# Fitting a nanobody to a Bacillales thioredoxin

The binder covers the surface around the active-site motif of a thiol reductase thioredoxin from Bacillales. Here a tryptophan and a proline sit near the start of a helix, bordered by loops and charged side chains.

Target sequence: MISITTLEQFEEAIRQDKPALVKFQAGWCPDCTRLDMFIGPIQEQFDGYTWYDIDRDVLPEVAEAYDVRGIPSLLVFKDGEKTAHLHSAHAKTPDQVTEFLTSLER

Starting nanobody (VHH): EVQLVESGGGLVQPGGSLTLSCAASGFTVSTFTMAWYRQAPGKKRELVAGVYTDDFIFYMDSVKGRFTISRDNAKNSVYLQMNSLRAEDTAVYYCAADDSRKENEGYWGQGTLVTVSS

Every structure and outcome here reflects a computer model's judgment of the interface, and none comes from an experiment. Residues are numbered sequentially along each chain, without an antibody numbering scheme. Each trial mutates the best design so far and is compared with it.

## CDR3 and the target's loops

Q: Trial 1 makes S100K in CDR3, where the binder's serine only grazes target A89 and K92. What does a lysine do there?

A: Predicted affinity is lower, and the mutation is dropped. The variant cannot be placed reliably on the target, but repulsion between the new lysine and target K92 is a plausible cause.

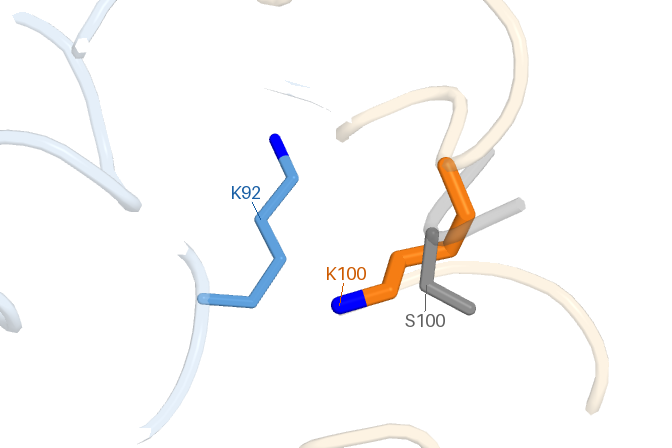
S100K beside target K92, with the old side chain in gray, the new one in orange and the target in blue. Throughout, dashed lines are the polar contacts of just the one model drawn; the text counts only contacts that most of the models share.

Q: Trial 2 pairs K102R with E103D. Binder K102 brushes target A89, while E103 rests on target R69 and H87 and hydrogen bonds to the histidine. Do these charge-preserving swaps matter?

A: Predicted affinity is about the same, so neither is kept. R102 lightly touches target S88 and A89. D103 retains the R69 contact and H87 bond, adding hydrogen bonds to target S88 and the backbone of S88 and A89. These may merely replace bonds to water.

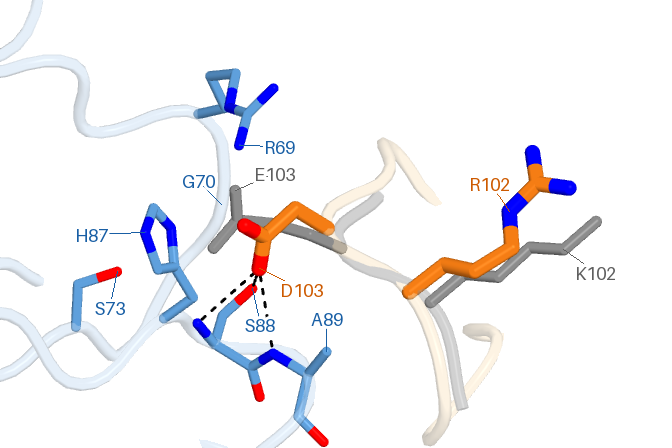
K102R and E103D with target R69, G70, H87, S88 and A89.

Q: Trial 3 combines E103D, again beside target R69 and H87, with E105I, which replaces a glutamate salt-bridged to target R56. How does this pair fare?

A: It is predicted to bind about as tightly, and the starting design stays. D103 lies against target R69 and G70 and hydrogen bonds to S88 and A89, while I105 hardly reaches R56. Either the salt bridge contributes little or the new bonds offset its loss.

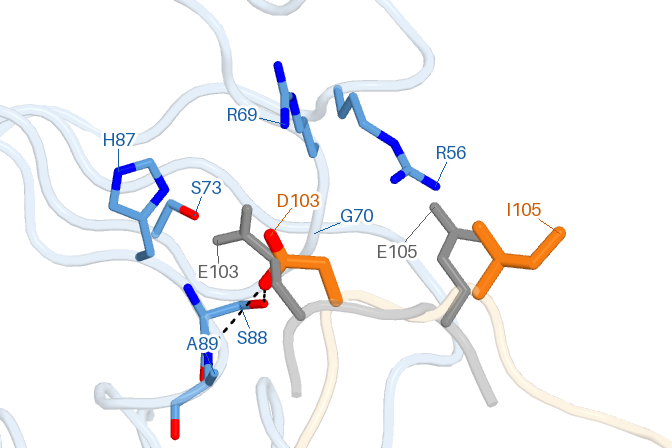
E103D and E105I with target R56, R69, G70, H87, S88 and A89.

## Around the start of the target's helix

Q: Trial 4 joins the same E103D to Y52F in CDR2. Binder Y52 covers target P30 and R34 and hydrogen bonds to the P30 backbone. What happens without its hydroxyl?

A: Predicted affinity holds level, and neither mutation is adopted. F52 contacts target P30, D31 and R34, while D103 touches only R69. The ring probably matters more than the hydrogen bond.

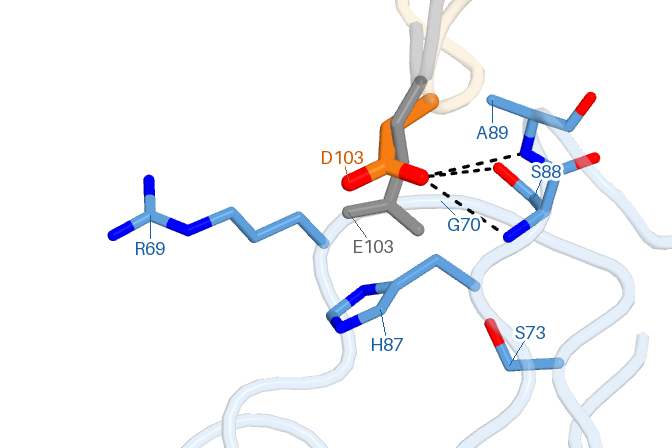
E103D among target R69, G70, S73, H87, S88 and A89.

Q: In trial 5, T33H replaces a CDR1 threonine that hydrogen bonds to target D31. How does histidine compare?

A: The variant is predicted to bind more weakly and is set aside. No dependable model of the complex emerges. The site may suit threonine's compact, branched shape better than a ring.

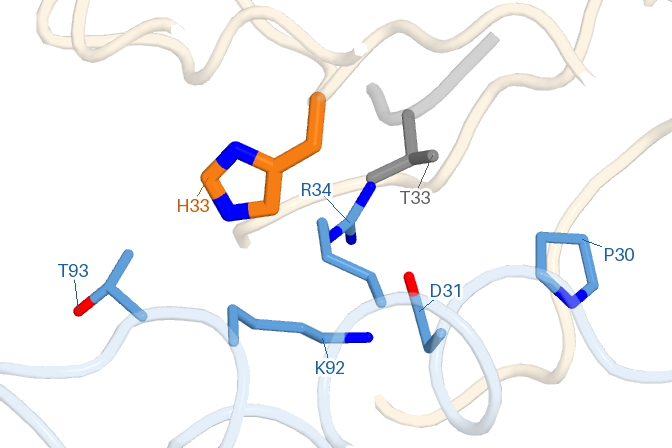
Binder mutation T33H near target P30, D31, R34 and K92.

Q: Trial 6 revisits Y52F, over target P30 and R34, together with D98Y in CDR3. Binder D98 lies close to target D31, another acid. What is the effect?

A: Predicted affinity is higher, and both mutations enter the best design so far. F52 meets target P30, D31 and R34, and binder Y98 and F58 now press against P30. Binder T33 loses its bond to D31, and binder A35 and Y37 leave P30. Trading charge repulsion for a ring against proline is a likely benefit, although D98Y is not tested alone.

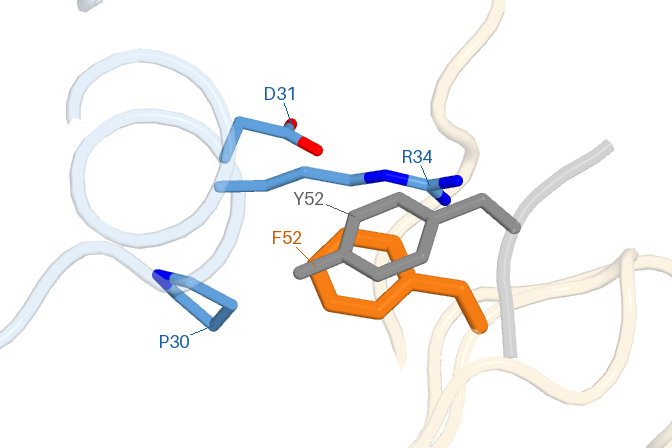
Y52F with target P30, D31 and R34.

## The flanks, from the target's loops to its helix

Q: Trial 7 makes S100Q and N104W in CDR3. Binder S100 skims target K92, and N104 sits against target I71, hydrogen bonding to its backbone. What do larger side chains bring?

A: There is no clear change in predicted affinity, and neither is kept. Q100 hydrogen bonds to target D31, and W104 leans on target W28. The I71 contacts disappear, as does a salt bridge from binder E103 to target R69, so gains and losses may cancel.

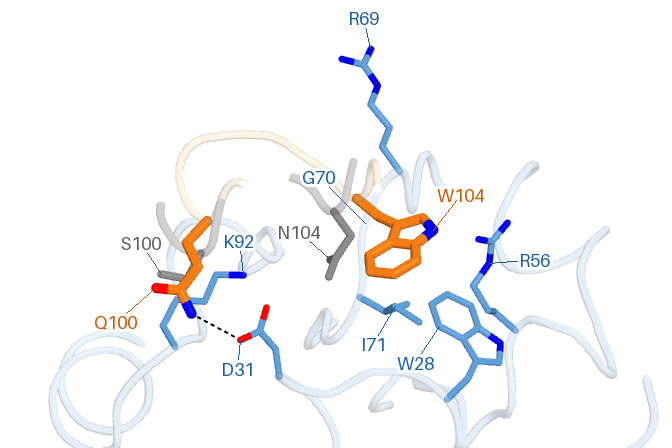
S100Q and N104W with target W28, D31, R69, I71 and K92.

Q: Binder F56 in CDR2 lies across target R34 and M37. What follows when trial 8 makes F56D?

A: Predicted affinity falls, so F56 stays. D56 touches target R34 and forms a salt bridge with it, but gives up M37, and binder E103 loses its bridge to target R69. An exposed ion pair seems a poor substitute for hydrophobic cover over the methionine.

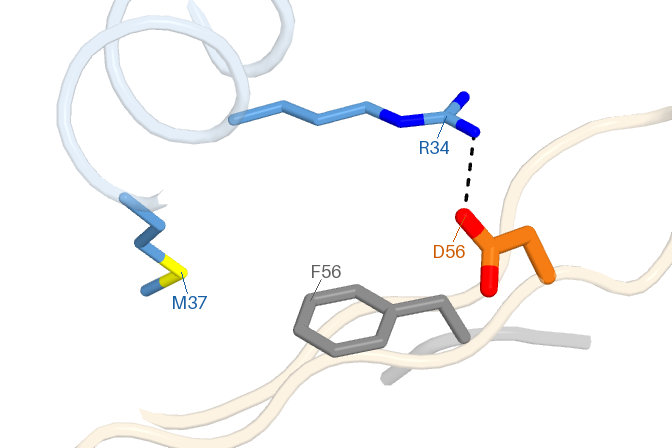
F56D beside target R34 and M37.

Q: Trial 9 makes F52N, at the ring covering target P30, D31 and R34, and N104Q, at the amide bonded to the backbone of target I71. How do the new amides fare?

A: This design is predicted to bind much more weakly and is discarded. Its placement is too uncertain to read contacts from. Losing the ring may uncover the proline, and a longer amide may miss the backbone, but the effects cannot be separated.

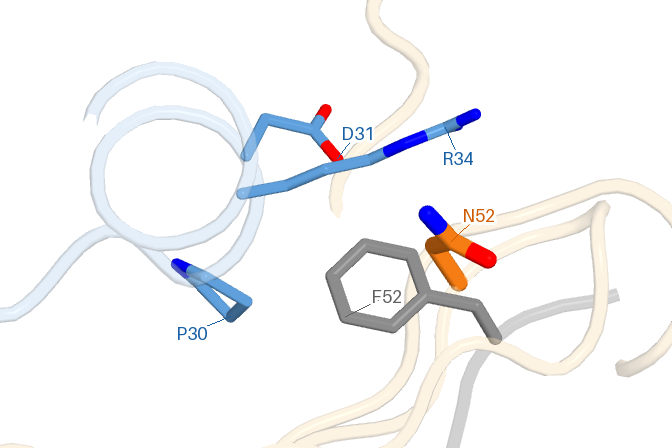
F52N with target P30, D31 and R34.

Q: Trial 10 combines T33N and F56L. Binder T33 now rests on target P30, and F56 on target R34 and M37. What results?

A: Predicted affinity is lower, and the pair is not carried forward. With no trustworthy structure, the cause is unclear. Asparagine may fit the proline less well than threonine, though this trial cannot assign the loss to either mutation.

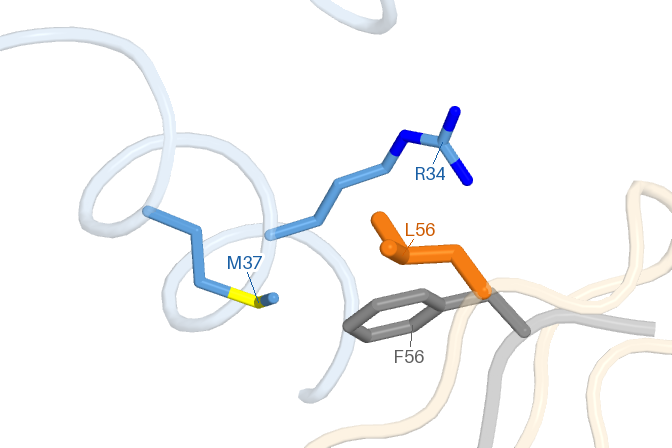
F56L next to target R34 and M37.

Q: Trial 11 makes F52D, over target P30, D31 and R34, and N104I, at the contact with target I71. How does the interface respond?

A: Predicted affinity drops sharply, and both mutations are left behind. No binding arrangement is modelled with confidence. Aspartate would put negative charge near target D31 in place of a ring, and isoleucine's side chain cannot hydrogen bond to the I71 backbone. Either could contribute.

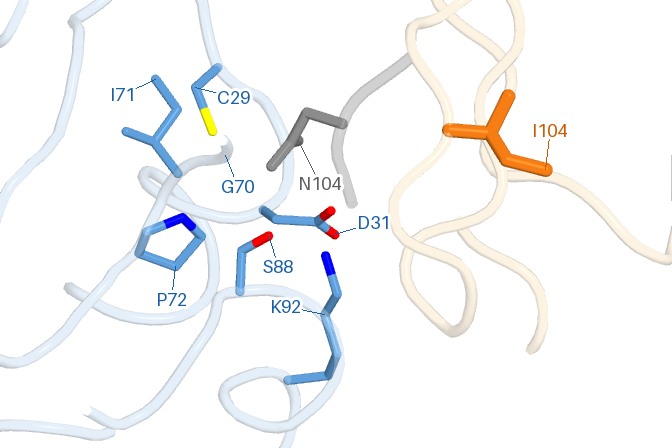
N104I, laid onto the earlier design's pose, with target C29, G70, I71, P72 and S88.

Q: Binder Y98 sits against target P30. Does removing its hydroxyl with Y98F, in trial 12, make a difference?

A: Predicted affinity is essentially unchanged, and Y98 remains. F98 makes the same proline contact, suggesting that the ring does the work.

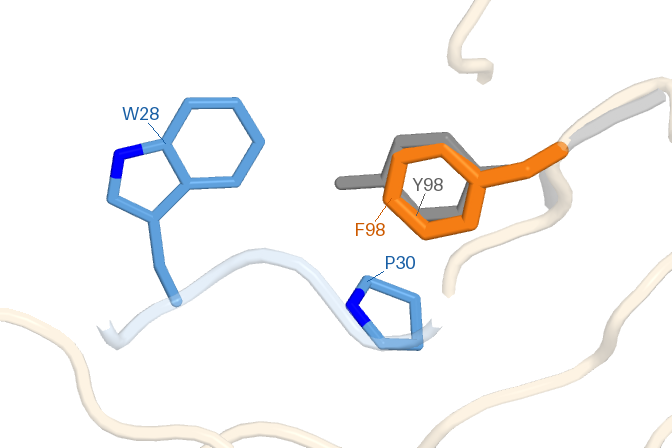
Y98F with target W28 and P30.

Q: Trial 13 pairs F56L, over target R34 and M37, with T31D at a CDR1 position that has no lasting target contact. What does this combination do?

A: It is predicted to bind more tightly and becomes the best design so far. L56 keeps hydrophobic contact with target M37, the binder's new D31 makes no stable contact, and F52 stops touching target D31. These contacts do not explain the gain, and neither mutation can take sole credit. The result does make T33N the likelier problem in trial 10.

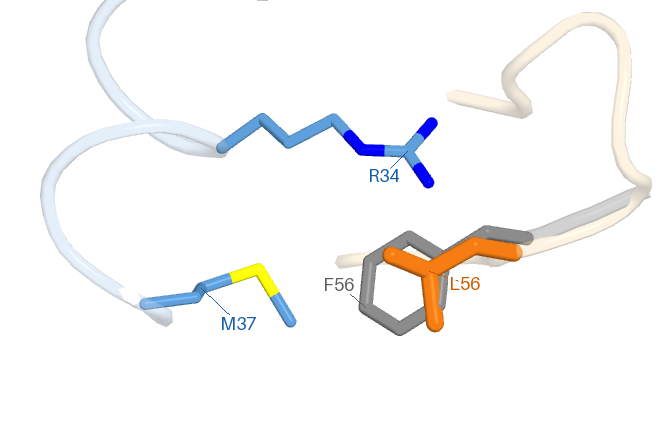
F56L with target R34 and M37.

Q: Binder E103 now touches target G70, S88 and A89 and hydrogen bonds to the G70 backbone. What does E103D do by itself in trial 14?

A: The variant is predicted to bind about equally well and is not adopted. D103 still touches target G70 but bonds to S88 and the A89 backbone, apparently an even exchange.

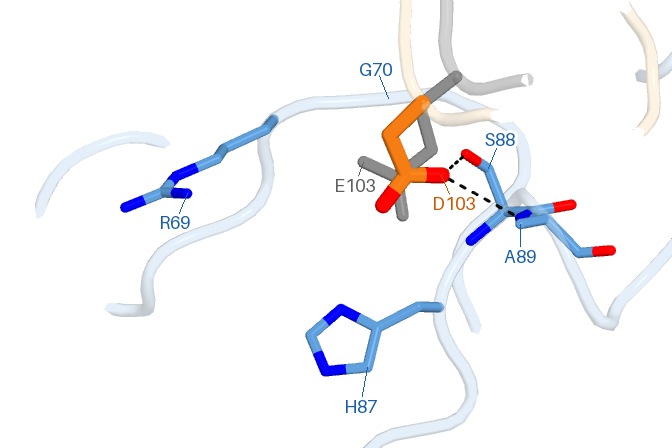
E103D with target R69, G70, H87, S88 and A89.

## The side chains facing the target's proline

Q: Trial 15 makes F52Q and Y98I. Both original rings contact target P30, and F52 also meets R34. How do glutamine and isoleucine compare?

A: Predicted affinity is far lower, so the rings stay. The complex cannot be modelled reliably. Flat aromatic faces often fit well against proline, and losing one or both probably accounts for the drop.

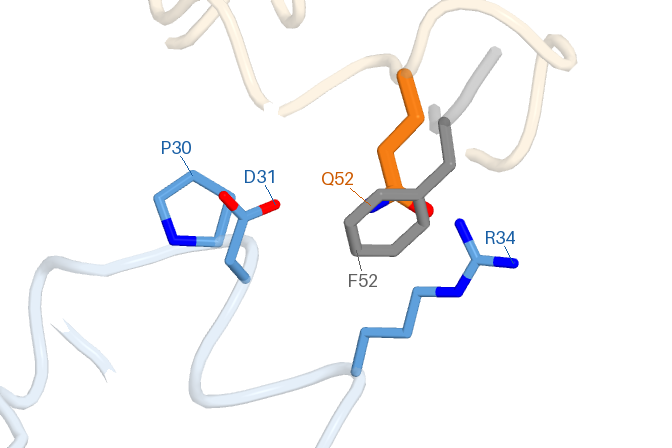
F52Q near target P30, D31 and R34.

Q: In trial 16, T33S removes a methyl group from the binder threonine that touches target P30. What is the result?

A: The design is predicted to bind far more weakly, and threonine is retained. No convincing placement is found. Since histidine also lowers predicted affinity here, threonine's particular shape may support either the target contact or the conformation of CDR1.

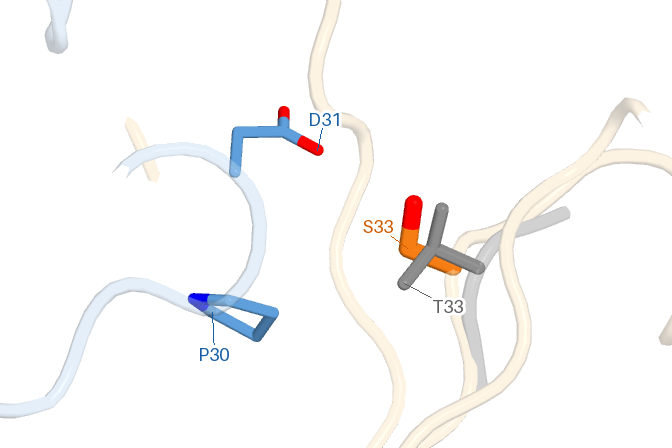
Binder mutation T33S with target P30 and D31.

## In and around CDR3 and CDR1

Q: Trial 17 makes G106A at a CDR3 glycine with no persistent target contact. What does the added methyl do?

A: Predicted affinity rises, and A106 joins the best design so far. It makes no stable target contact itself, but binder N104 gains one with target W28, while binder T33 loses its contact with P30. Alanine is less flexible than glycine and may steady the loop.

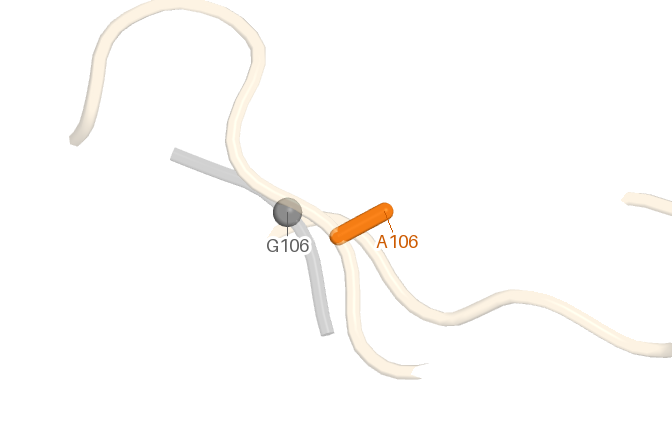
G106A, with no target residue close enough to be drawn.

Q: Trial 18 combines F32Y in CDR1 with E103D. Binder F32 has no consistent target contact, while E103 touches target G70 and hydrogen bonds to its backbone and to S88. How does the pair fare?

A: Predicted affinity is higher, and both are kept. Y32 makes no lasting contact, and D103 retains the G70 contact and S88 bond but loses the backbone bond. The contacts leave the gain unexplained. E103D alone makes little difference in trial 14, which points tentatively to F32Y or a combined effect.

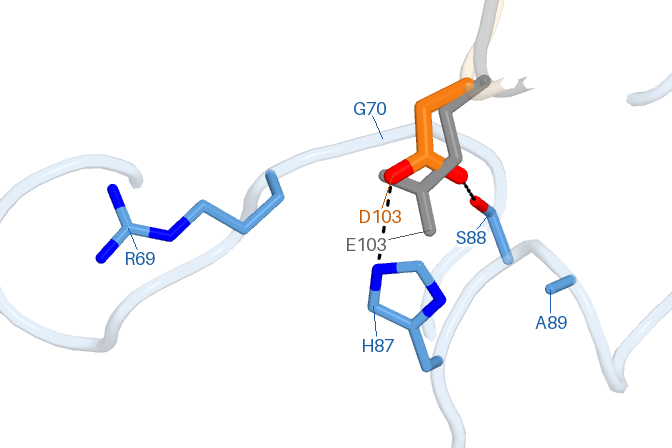
E103D beside target R69, G70, H87, S88 and A89.

## The whole interface

The best design overall comes from trial 18 and carries T31D, F32Y, Y52F, F56L, D98Y, E103D and G106A. Its predicted affinity is far higher than the starting design's, and its interface is modelled with moderate confidence.

Final sequence: EVQLVESGGGLVQPGGSLTLSCAASGFTVSDYTMAWYRQAPGKKRELVAGVFTDDLIFYMDSVKGRFTISRDNAKNSVYLQMNSLRAEDTAVYYCAAYDSRKDNEAYWGQGTLVTVSS

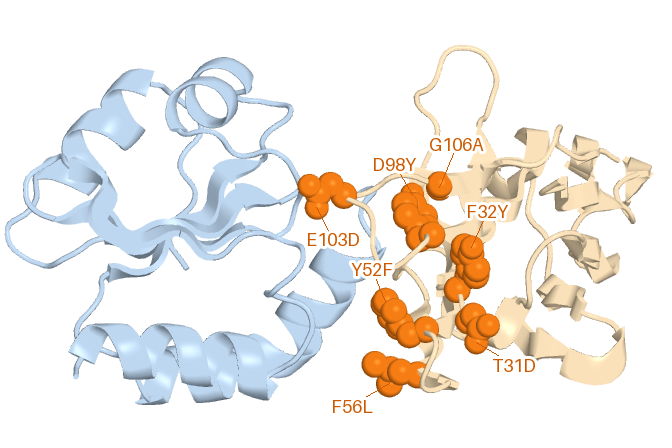
The final complex, with the target in pale blue, the binder in pale orange and side chains that differ from the start as orange spheres.

The predictions favor a binder that surrounds target W28 and P30 with aromatic and hydrophobic side chains. Binder F52, F58 and Y98 meet the proline, framework L47 touches both residues, and framework Y37 lies against W28 and bonds to its backbone. Either phenylalanine or tyrosine appears suitable at binder positions 52 and 98.

Along the helix, they favor a hydrophobic residue at binder position 56 against target M37, with binder D54 supplying the salt bridge to target R34. On the loop side, binder N104 touches target W28 and bonds to the I71 backbone, and either acid at binder position 103 can reach target S88. Threonine is preferred at binder position 33 and alanine at 106, although neither has a stable target contact in the final model.

The predictions argue against lysine at binder position 100, aspartate at 56, replacing the threonine at 33, and combinations that remove the aromatic ring at 52. They give little reason to trade hydrophobic contact with this target for an extra salt bridge or hydrogen bond.